User: A lysine on a helix of the target, UniProt Q0ATU2, sits among the loops of this antibody Fv. How does the starting design hold it?

Target: MLDKKARIRTSREYRNVFEKGKRLSGRFLIIYYVENALDNNRFGFITNKKIGMAVIRNRIKRQLRAIVREYQGQVKNKHDIVLVARAGIGKSSFEGMEKDYIAIMKKAGLFARNANKID

Starting design: VH: EVQLVESGGGLVQPGGSLRLSCAASGFTVSDNYMNWVRQAPGKGLEWVSIIYRRGSTDYASWAKGRFTISRDNSKNTLYLQMNSLRAEDTAVYYCAREYGGWEYYFDYWGQGTLVTVSS VL: AYDMTQSPSTLSASVGDRVTITCQASQSIDSWLAWYQQKPGKAPKLLIHKASSLESGVPSRFKGSGSGTEFTLTISSLQPDDFATYYCQQYDSYSGEAYTFGGGTKVEIK

Co-folded model of the target and the binder:
């Protein structure tokens, strides 16, 4: 599970990322990201009601958190990153979500140079 | 040397079933994202299904529920089980290796196997 | 239906001609586009990835260009081996469509 310090918690923090950050779209995800003034990364997760019922939205959030946790050691520090689930994400397997996350993070240049695990 | 060889195509009646095989050599199937792509006679290319490195699968919406991608790692072989076949499933079926990592294009293709569904 | 439009659908040309094939996306795909060559009865062969990066072993007469919504494949001097059908494929990870191919351009002998 992500550390308490690695979570975006407040509406102000989320708004800062959306207003000041860059946006990239993937197959199942959209990310917004901006540099922060901290020594660490922070992650936020958004699933809206268009994705499905609460049990589906909660499953997707758990899956996305697990993916982020798996690769967090490879992410360049000092970024606030919000993952927004797209409406079609419920049809994706876990590995499909994972592949999409890797693809977006590479396009954004957010993985450290020595990220051999993600090819 | 990378090689992909499909087999198992043939003539089948509507509602029938068929299993395609793709024997791989020169690389390990389970280390790669493996795909099926089809081409109806005189038509373009259409993605069918993917199996991910850890065995999760995703499908085109029209294939889900009727087609099943799988593999046998001991035989280095990819499979496509096709059930409830329809005339519009008539096509040459190719297995294709996706370029690894975060990109979604196909660097190696087999020669294909023809499936004919005639009413 | 995928929103990749390929033109022309058929092109007649002679050996030595410069030919140009166009692929248009309905929305920006940056440079995430591949080109394939397919001869009758054969599998597609990857020519170009990332709009302009030539695959190893592909002749230098093939050149890909473009970004955003409009892409071209140019063959600077058509050879007998180049009579084939050419497909573009977008691979930008957006919407629910994983892989979208153009409809193809058949290059025929004049």
């Amino acid at each position: 599970m992500l550390d308490k310090k690695a979570r975006i918690r407040t509406s102000r923090e989320y708004r800062n990322v959306f207003e000041k950050g860059k946006r990239l779209s993937g197959r199942f995800l959209i990310i917004y990201y901006v540099e922060n003034a901290l020594d660490n990364n922070r992650f936020g997760f958004i699933t809206n009601k268009k994705i499905g019922m609460a049990v589906i939205r909660n499953r997707i959030k758990r899956q996305l958190r697990a993916i982020v946790r798996e690769y967090q050691g490879q992410v360049k520090n000092k970024h606030d990153i919000v993952l927004v689930a797209r409406a079609g994400i419920g049809k994706s397997s876990f590995e499909g979500m994972e592949k999409d996350y890797i693809a977006i993070m590479k396009k954004a240049g957010l993985f450290a140079r020595n990220a051999n695990k993600i090819d | 040397e990378v090689q992909l060889v499909e087999s198992g195509g043939g003539l089948v009646q509507p509602g029938g079933s068929l299993r395609l095989s793709c024997a791989a050599s020169g690389f390990t199937v389970s280390d790669n994202y493996m795909n099926w792509v089809r081409q109806a006679p005189g038509k373009g290319l259409e993605w069918v299904s993917i199996i991910y490195r850890r065995g999760s699968t995703d499908y085109a919406s029209w294939a889900k529920g009727r087609f099943t991608i799988s593999r046998d790692n001991s035989k280095n072989t990819l499979y496509l089980q096709m059930n409830s076949l329809r005339a519009e499933d008539t096509a040459v079926y190719y297995c294709a290796r996706e370029y690894g990592g975060w990109e979604y294009y196909f660097d190696y293709w087999g020669q294909g196997t023809l499936v004919t569904v005639s009413s | 239906a995928y929103d990749m439009t390929q033109s022309p659908s058929t092109l007649s040309a002679s050996v030595g001609d410069r030919v140009t094939i166009t692929c248009q996306a309905s929305q920006s795909i940056d440079s995430w586009l591949a080109w394939y060559q397919q001869k009758p009865g054969k599998a597609p062969k990857l020519l170009i990835h990332k709009a302009s990066s030539l695959e190893s072993g592909v002749p230098s007469r093939f050149k890909g260009s473009g970004s955003g919504t409009e892409f071209t494949l140019t063959i600077s001097s058509l050879q007998p081996d180049d009579f084939a059908t050419y497909y573009c494929q977008q691979y930008d990870s957006y919407s629910g469509e994983a892989y979208t191919f153009g409809g193809g351009t058949k290059v025929e002998i004049k």

Advisor: That is target K99, numbering sequentially along each chain. VH Y33, Y52 and Y104 lie against it, and VH E98 pairs with its charge. Nearby, CDR-H2 engages target E95, while VL reaches target R27 and K107. All structures and binding effects here are computed, not measured, and may be mistaken.

User: What do VH Y33W in CDR-H1 and VH G101S in CDR-H3 do in the first round?

Advisor: They bring a predicted gain and are carried forward. Tryptophan rests against target K99 as tyrosine did. Where glycine only grazed that lysine, VH S101 makes a backbone hydrogen bond to target K106, and VH W102 adds packing against target K99 and I118. Either swap could be responsible.

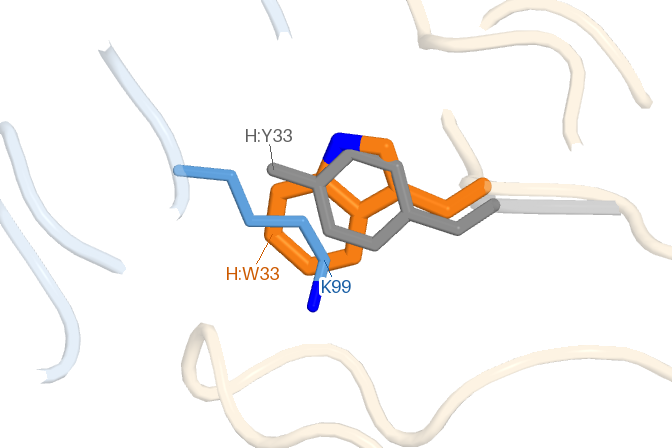
VH Y33W beside target K99, with the old side chain gray, the new one orange and the target blue. Each close-up shows one of several predicted models, with close polar atoms joined by dashes; only those that persist from model to model count as bonds in the text.

User: What about VH D31N with VH W33Y, both in CDR-H1?

Advisor: This ranks lower and is dropped. VH position 31 has no stable target contact either way. Tyrosine still meets target K99, but VH W102 loses target I118. The smaller ring or the lost negative charge might matter.

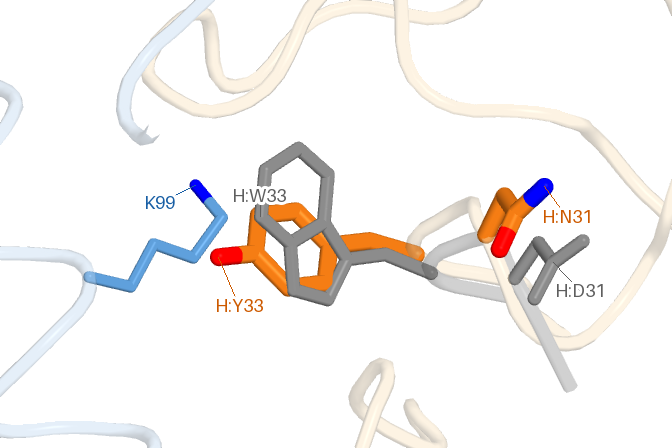
VH W33Y and D31N, with target K99.

User: And VH W33D alone?

Advisor: Predicted affinity is lower, so tryptophan stays. The variant cannot be placed reliably, leaving its contacts unknown. Aspartate might seem a natural partner for target K99, but the result suggests that a ring along the lysine's hydrocarbon stem is worth more here than a short acid.

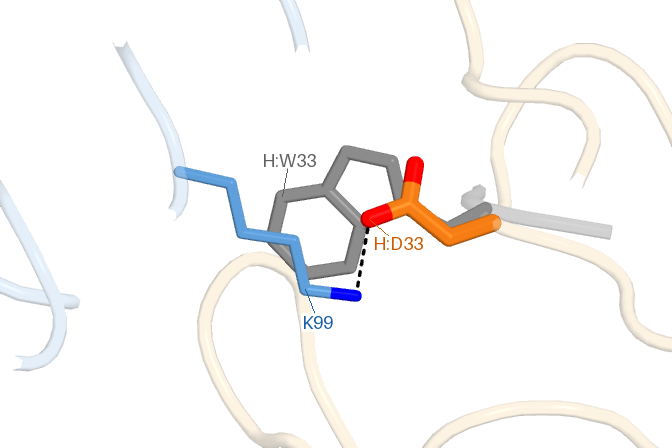
VH W33D, with target K99.

User: How does VH W33Y fare with VL K50A in CDR-L2?

Advisor: The pair comes out far behind in the prediction and is discarded. VH W33 lay against target K99, whereas VL K50 had no lasting contact. With no dependable structure for the variant, the contacts cannot explain so large a loss.

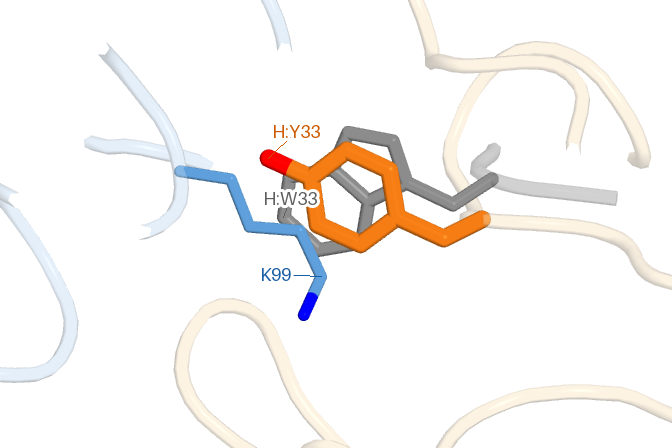
VH W33Y, with target K99.

User: Suppose VH W33Y comes with VH S101E and E103Q in CDR-H3.

Advisor: The ranking is about level, and the best design so far stands. VH Y33 keeps target K99, and VH position 101 trades its hydrogen bond to target K106 for packing against target I118. VH Q103 only brushes target K99, losing the backbone hydrogen bond there. VH W102 also leaves that lysine, and VH Y104 loses its bond to the target D100 backbone, all with no evident net cost.

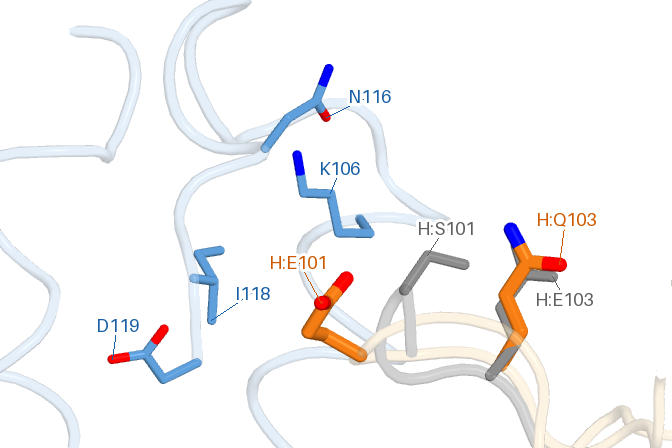
VH S101E and E103Q, with target K106, N116, I118 and D119.

User: What happens with VH W102K and, in CDR-L3, VL S93Q?

Advisor: There is a predicted loss, and neither is kept. VH W102 lay against target K99, I102 and I118, while VL S93 paired backbone to backbone with target R27. The new arrangement is uncertain. Replacing a broad ring with a positive charge near target lysines could hurt, but the glutamine may contribute too.

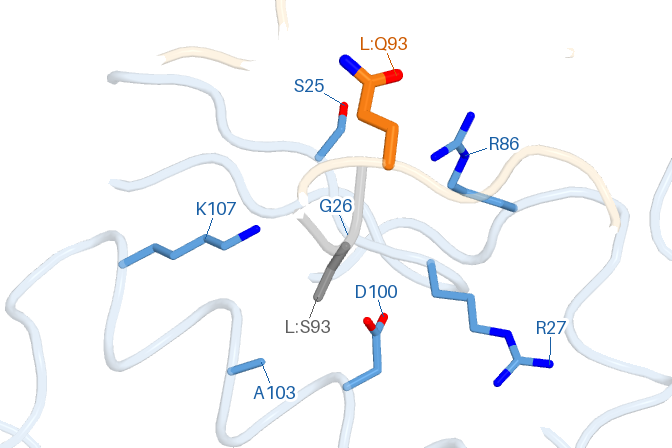
VL S93Q, with target residues including S25, G26 and R27.

User: And VH W33Y with VL Y94W in CDR-L3?

Advisor: The modelled interface improves, making this the best design so far. VH Y33 retains target K99. VL position 94 gives up a backbone hydrogen bond to target R86 and merely skims target G26, R27 and R86. VH S101 gains a backbone hydrogen bond to target D119, but VH W102 and Y104 lose contacts, so the structure offers no clear reason for the gain.

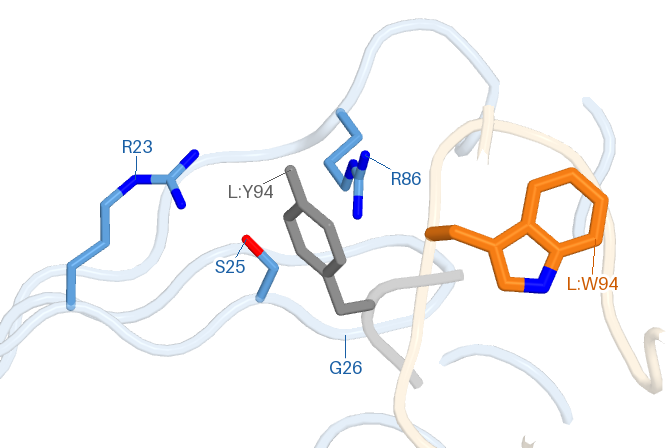
VL Y94W, with target R23, S25, G26 and R86.

User: What if VL W94Y accompanies VH I50V in CDR-H2?

Advisor: That design ranks lower and is set aside. Neither isoleucine nor valine makes steady contact with the target. VL Y94 settles against target S25, replacing tryptophan's glancing contacts, and VL S93 regains its backbone bond with target R27. VH W102 also picks up target I118 and D119. These added contacts leave the loss unexplained.

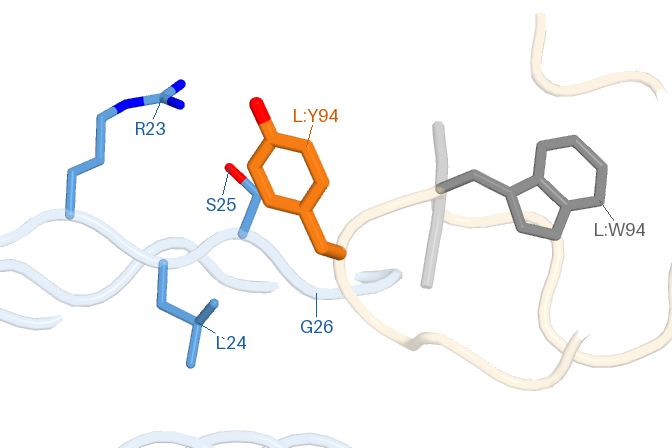
VL W94Y, with the old binder laid onto the new pose beside target R23, L24, S25 and G26.

User: How about VH Y33E and S101K together with VL S93Q and A98D?

Advisor: Predicted affinity is far lower, so none carries forward. Previously, VH Y33 met target K99 and VH S101 hydrogen-bonded to target D119. In CDR-L3, VL S93 bonded to the target S25 backbone and VL A98 grazed target R27. No trustworthy pose emerges. Losing the ring at VH 33 echoes the aspartate round, though any of these swaps could share the blame.

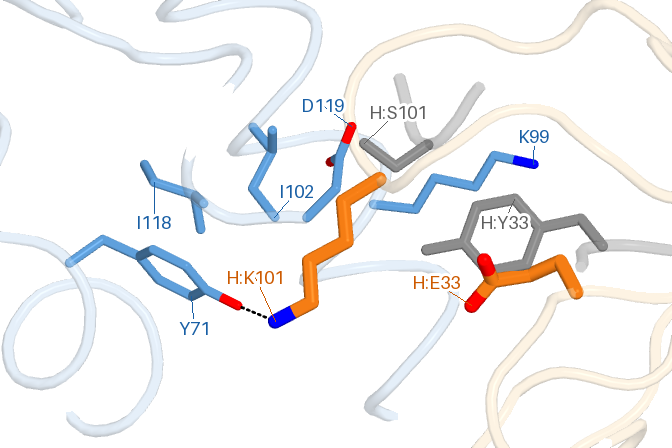
VH S101K and Y33E, with target residues including K99, I102 and D119.

User: What does VH G100D in CDR-H3 do alongside VL W94Y?

Advisor: The modelled interface deteriorates sharply, and both are dropped. VH G100 lightly touched target D119, and VL W94 skimmed the region around target R27. The new contacts cannot be assigned with confidence. Aspartate might repel target D119 or strain the loop, but its effect is not isolated.

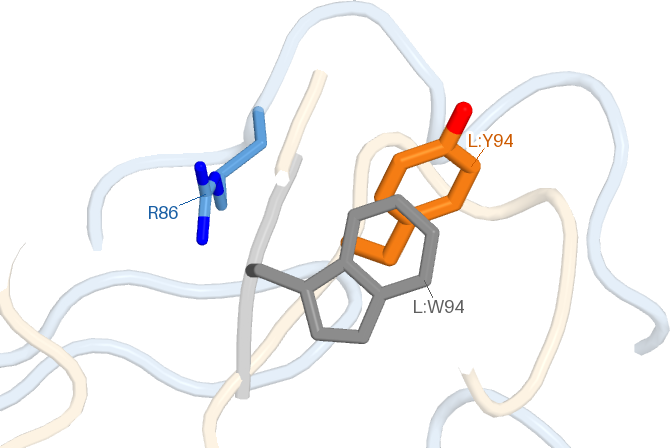
VL W94Y, with target R86.

User: What comes of VH D58E, S61D and Y99G with VL Y91W and W94Y?

Advisor: A large predicted gain makes this the best design so far. The pose shifts. In CDR-H2, VH position 58 exchanges hydrogen bonds with target S93 for a salt bridge to target R27. In CDR-L3, VL position 91 exchanges a backbone hydrogen bond to target K107 for packing against target G26 and R27. VH Y104 also moves against target R27 and D100, while VH S101 loses its backbone bond to target D119.

Glutamate's longer reach and tryptophan's broad face plausibly suit the arginine, though no swap can take sole credit. VL Y94 only brushes target A87 and G88. VH 61 in the framework and VH 99 in CDR-H3 have no steady contact before or after.

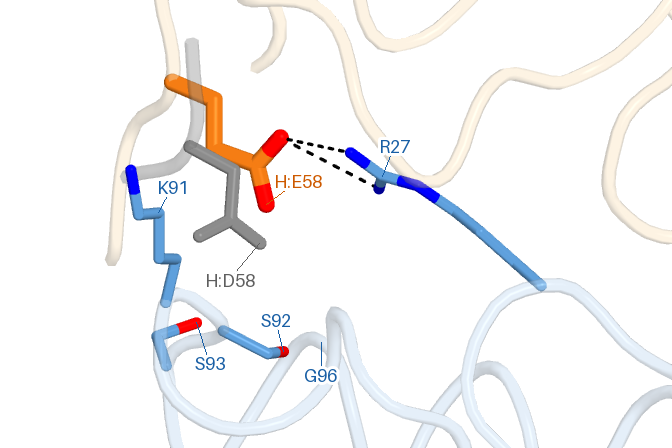
VH D58E, with target R27, K91, S92, S93 and G96.

User: And VH G99Y and S101E with VL K50E?

Advisor: The prediction is essentially unchanged, so they are not adopted. VL position 50 goes from lying against target K107 to forming a salt bridge with it. VH position 101 leaves its faint contact with target K106 and puts an acid beside target D119. Attraction and repulsion may cancel. VH 99 still has no stable partner.

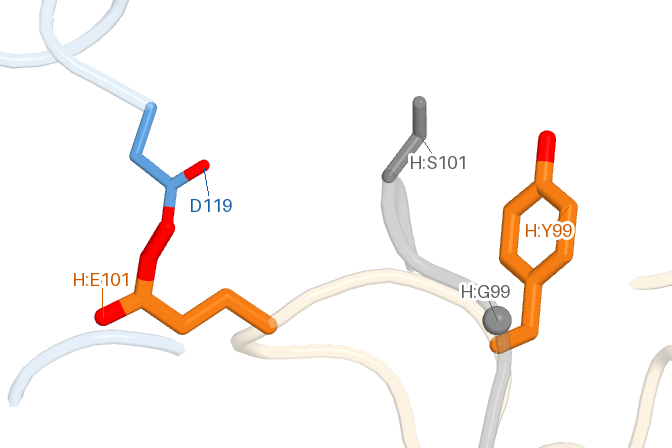
VH S101E and G99Y near target D119, with the old binder laid onto the new pose.

User: What about VH G100S with VH W102D?

Advisor: They rank about even with the best design so far, which stays. VH S100 grazes target K99 as well as D119. VH D102 keeps tryptophan's contact with target K106 and adds target A103. Elsewhere, VH Y52 gains a hydrogen bond to target R27, while VH Y104 and VL Y99 lose contacts with target K99. A ring at VH 102 seems dispensable in this pose, perhaps because an acid also suits the neighboring lysines.

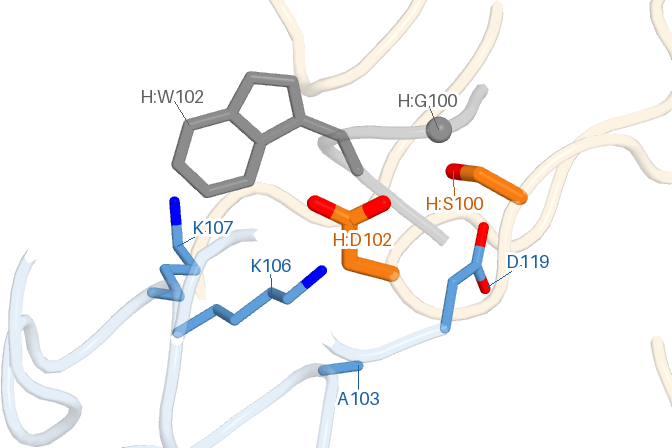
VH W102D and G100S, with target A103, K106, K107 and D119.

User: What does VH S101E do by itself?

Advisor: It comes out neither ahead nor behind in the prediction, and serine stays. Both residues make only faint contact with target K106. VL S93 gains target F28, while VH W102 loses target K106 and VL D30 loses its bond to the target S25 backbone. The position appears to tolerate glutamate without benefit.

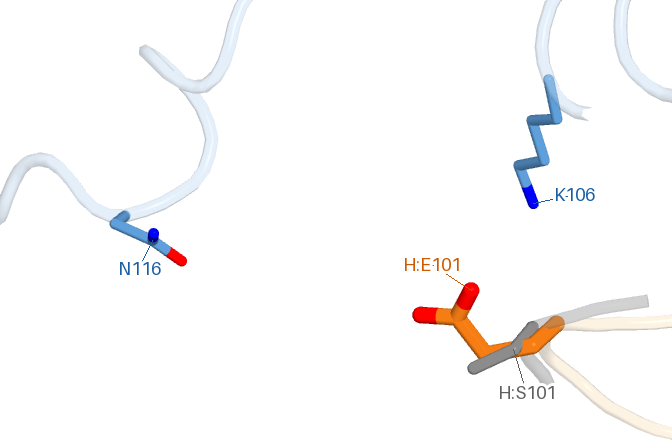
VH S101E, with target K106 and N116.

User: Which design is best overall, and what does this target want?

Advisor: The design from round eleven is best, ranking far higher than the start, with a moderately confident predicted interface. It carries VH D58E, S61D, Y99G and G101S, plus VL Y91W.

Final design: VH: EVQLVESGGGLVQPGGSLRLSCAASGFTVSDNYMNWVRQAPGKGLEWVSIIYRRGSTEYADWAKGRFTISRDNSKNTLYLQMNSLRAEDTAVYYCAREGGSWEYYFDYWGQGTLVTVSS VL: AYDMTQSPSTLSASVGDRVTITCQASQSIDSWLAWYQQKPGKAPKLLIHKASSLESGVPSRFKGSGSGTEFTLTISSLQPDDFATYYCQQWDSYSGEAYTFGGGTKVEIK

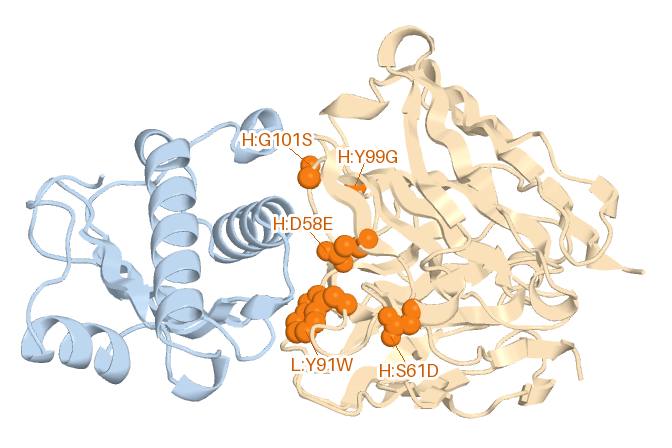
The final complex, with the target pale blue, the binder pale orange and side chains that differ from the start as orange spheres.

The predictions favor aromatic rings and acids working together around the target's basic residues. Target K99 takes rings at VH 33, 52 and 104, with VH E98 supplying the opposite charge. Target R27 takes VH E58 and VL W91, although these arrived with other swaps. Target K107 takes VL W32 and D30, and target K106 pairs with VH E103. On the acidic side, VH R53 and R54 pair with target D119 and E98, while VH S56 and the adjoining backbone hydrogen-bond to target E95.

In the final pose, VH 101 accepts serine or glutamate, and VH 102 accepts aspartate, at least alongside VH S100. The predictions argue most directly against replacing the ring at VH 33 with an acid. Aspartate at VH 100, lysine at VH 101 or 102, alanine at VL 50 and glutamine at VL 93 also merit caution, though each appears only in combinations that rank lower.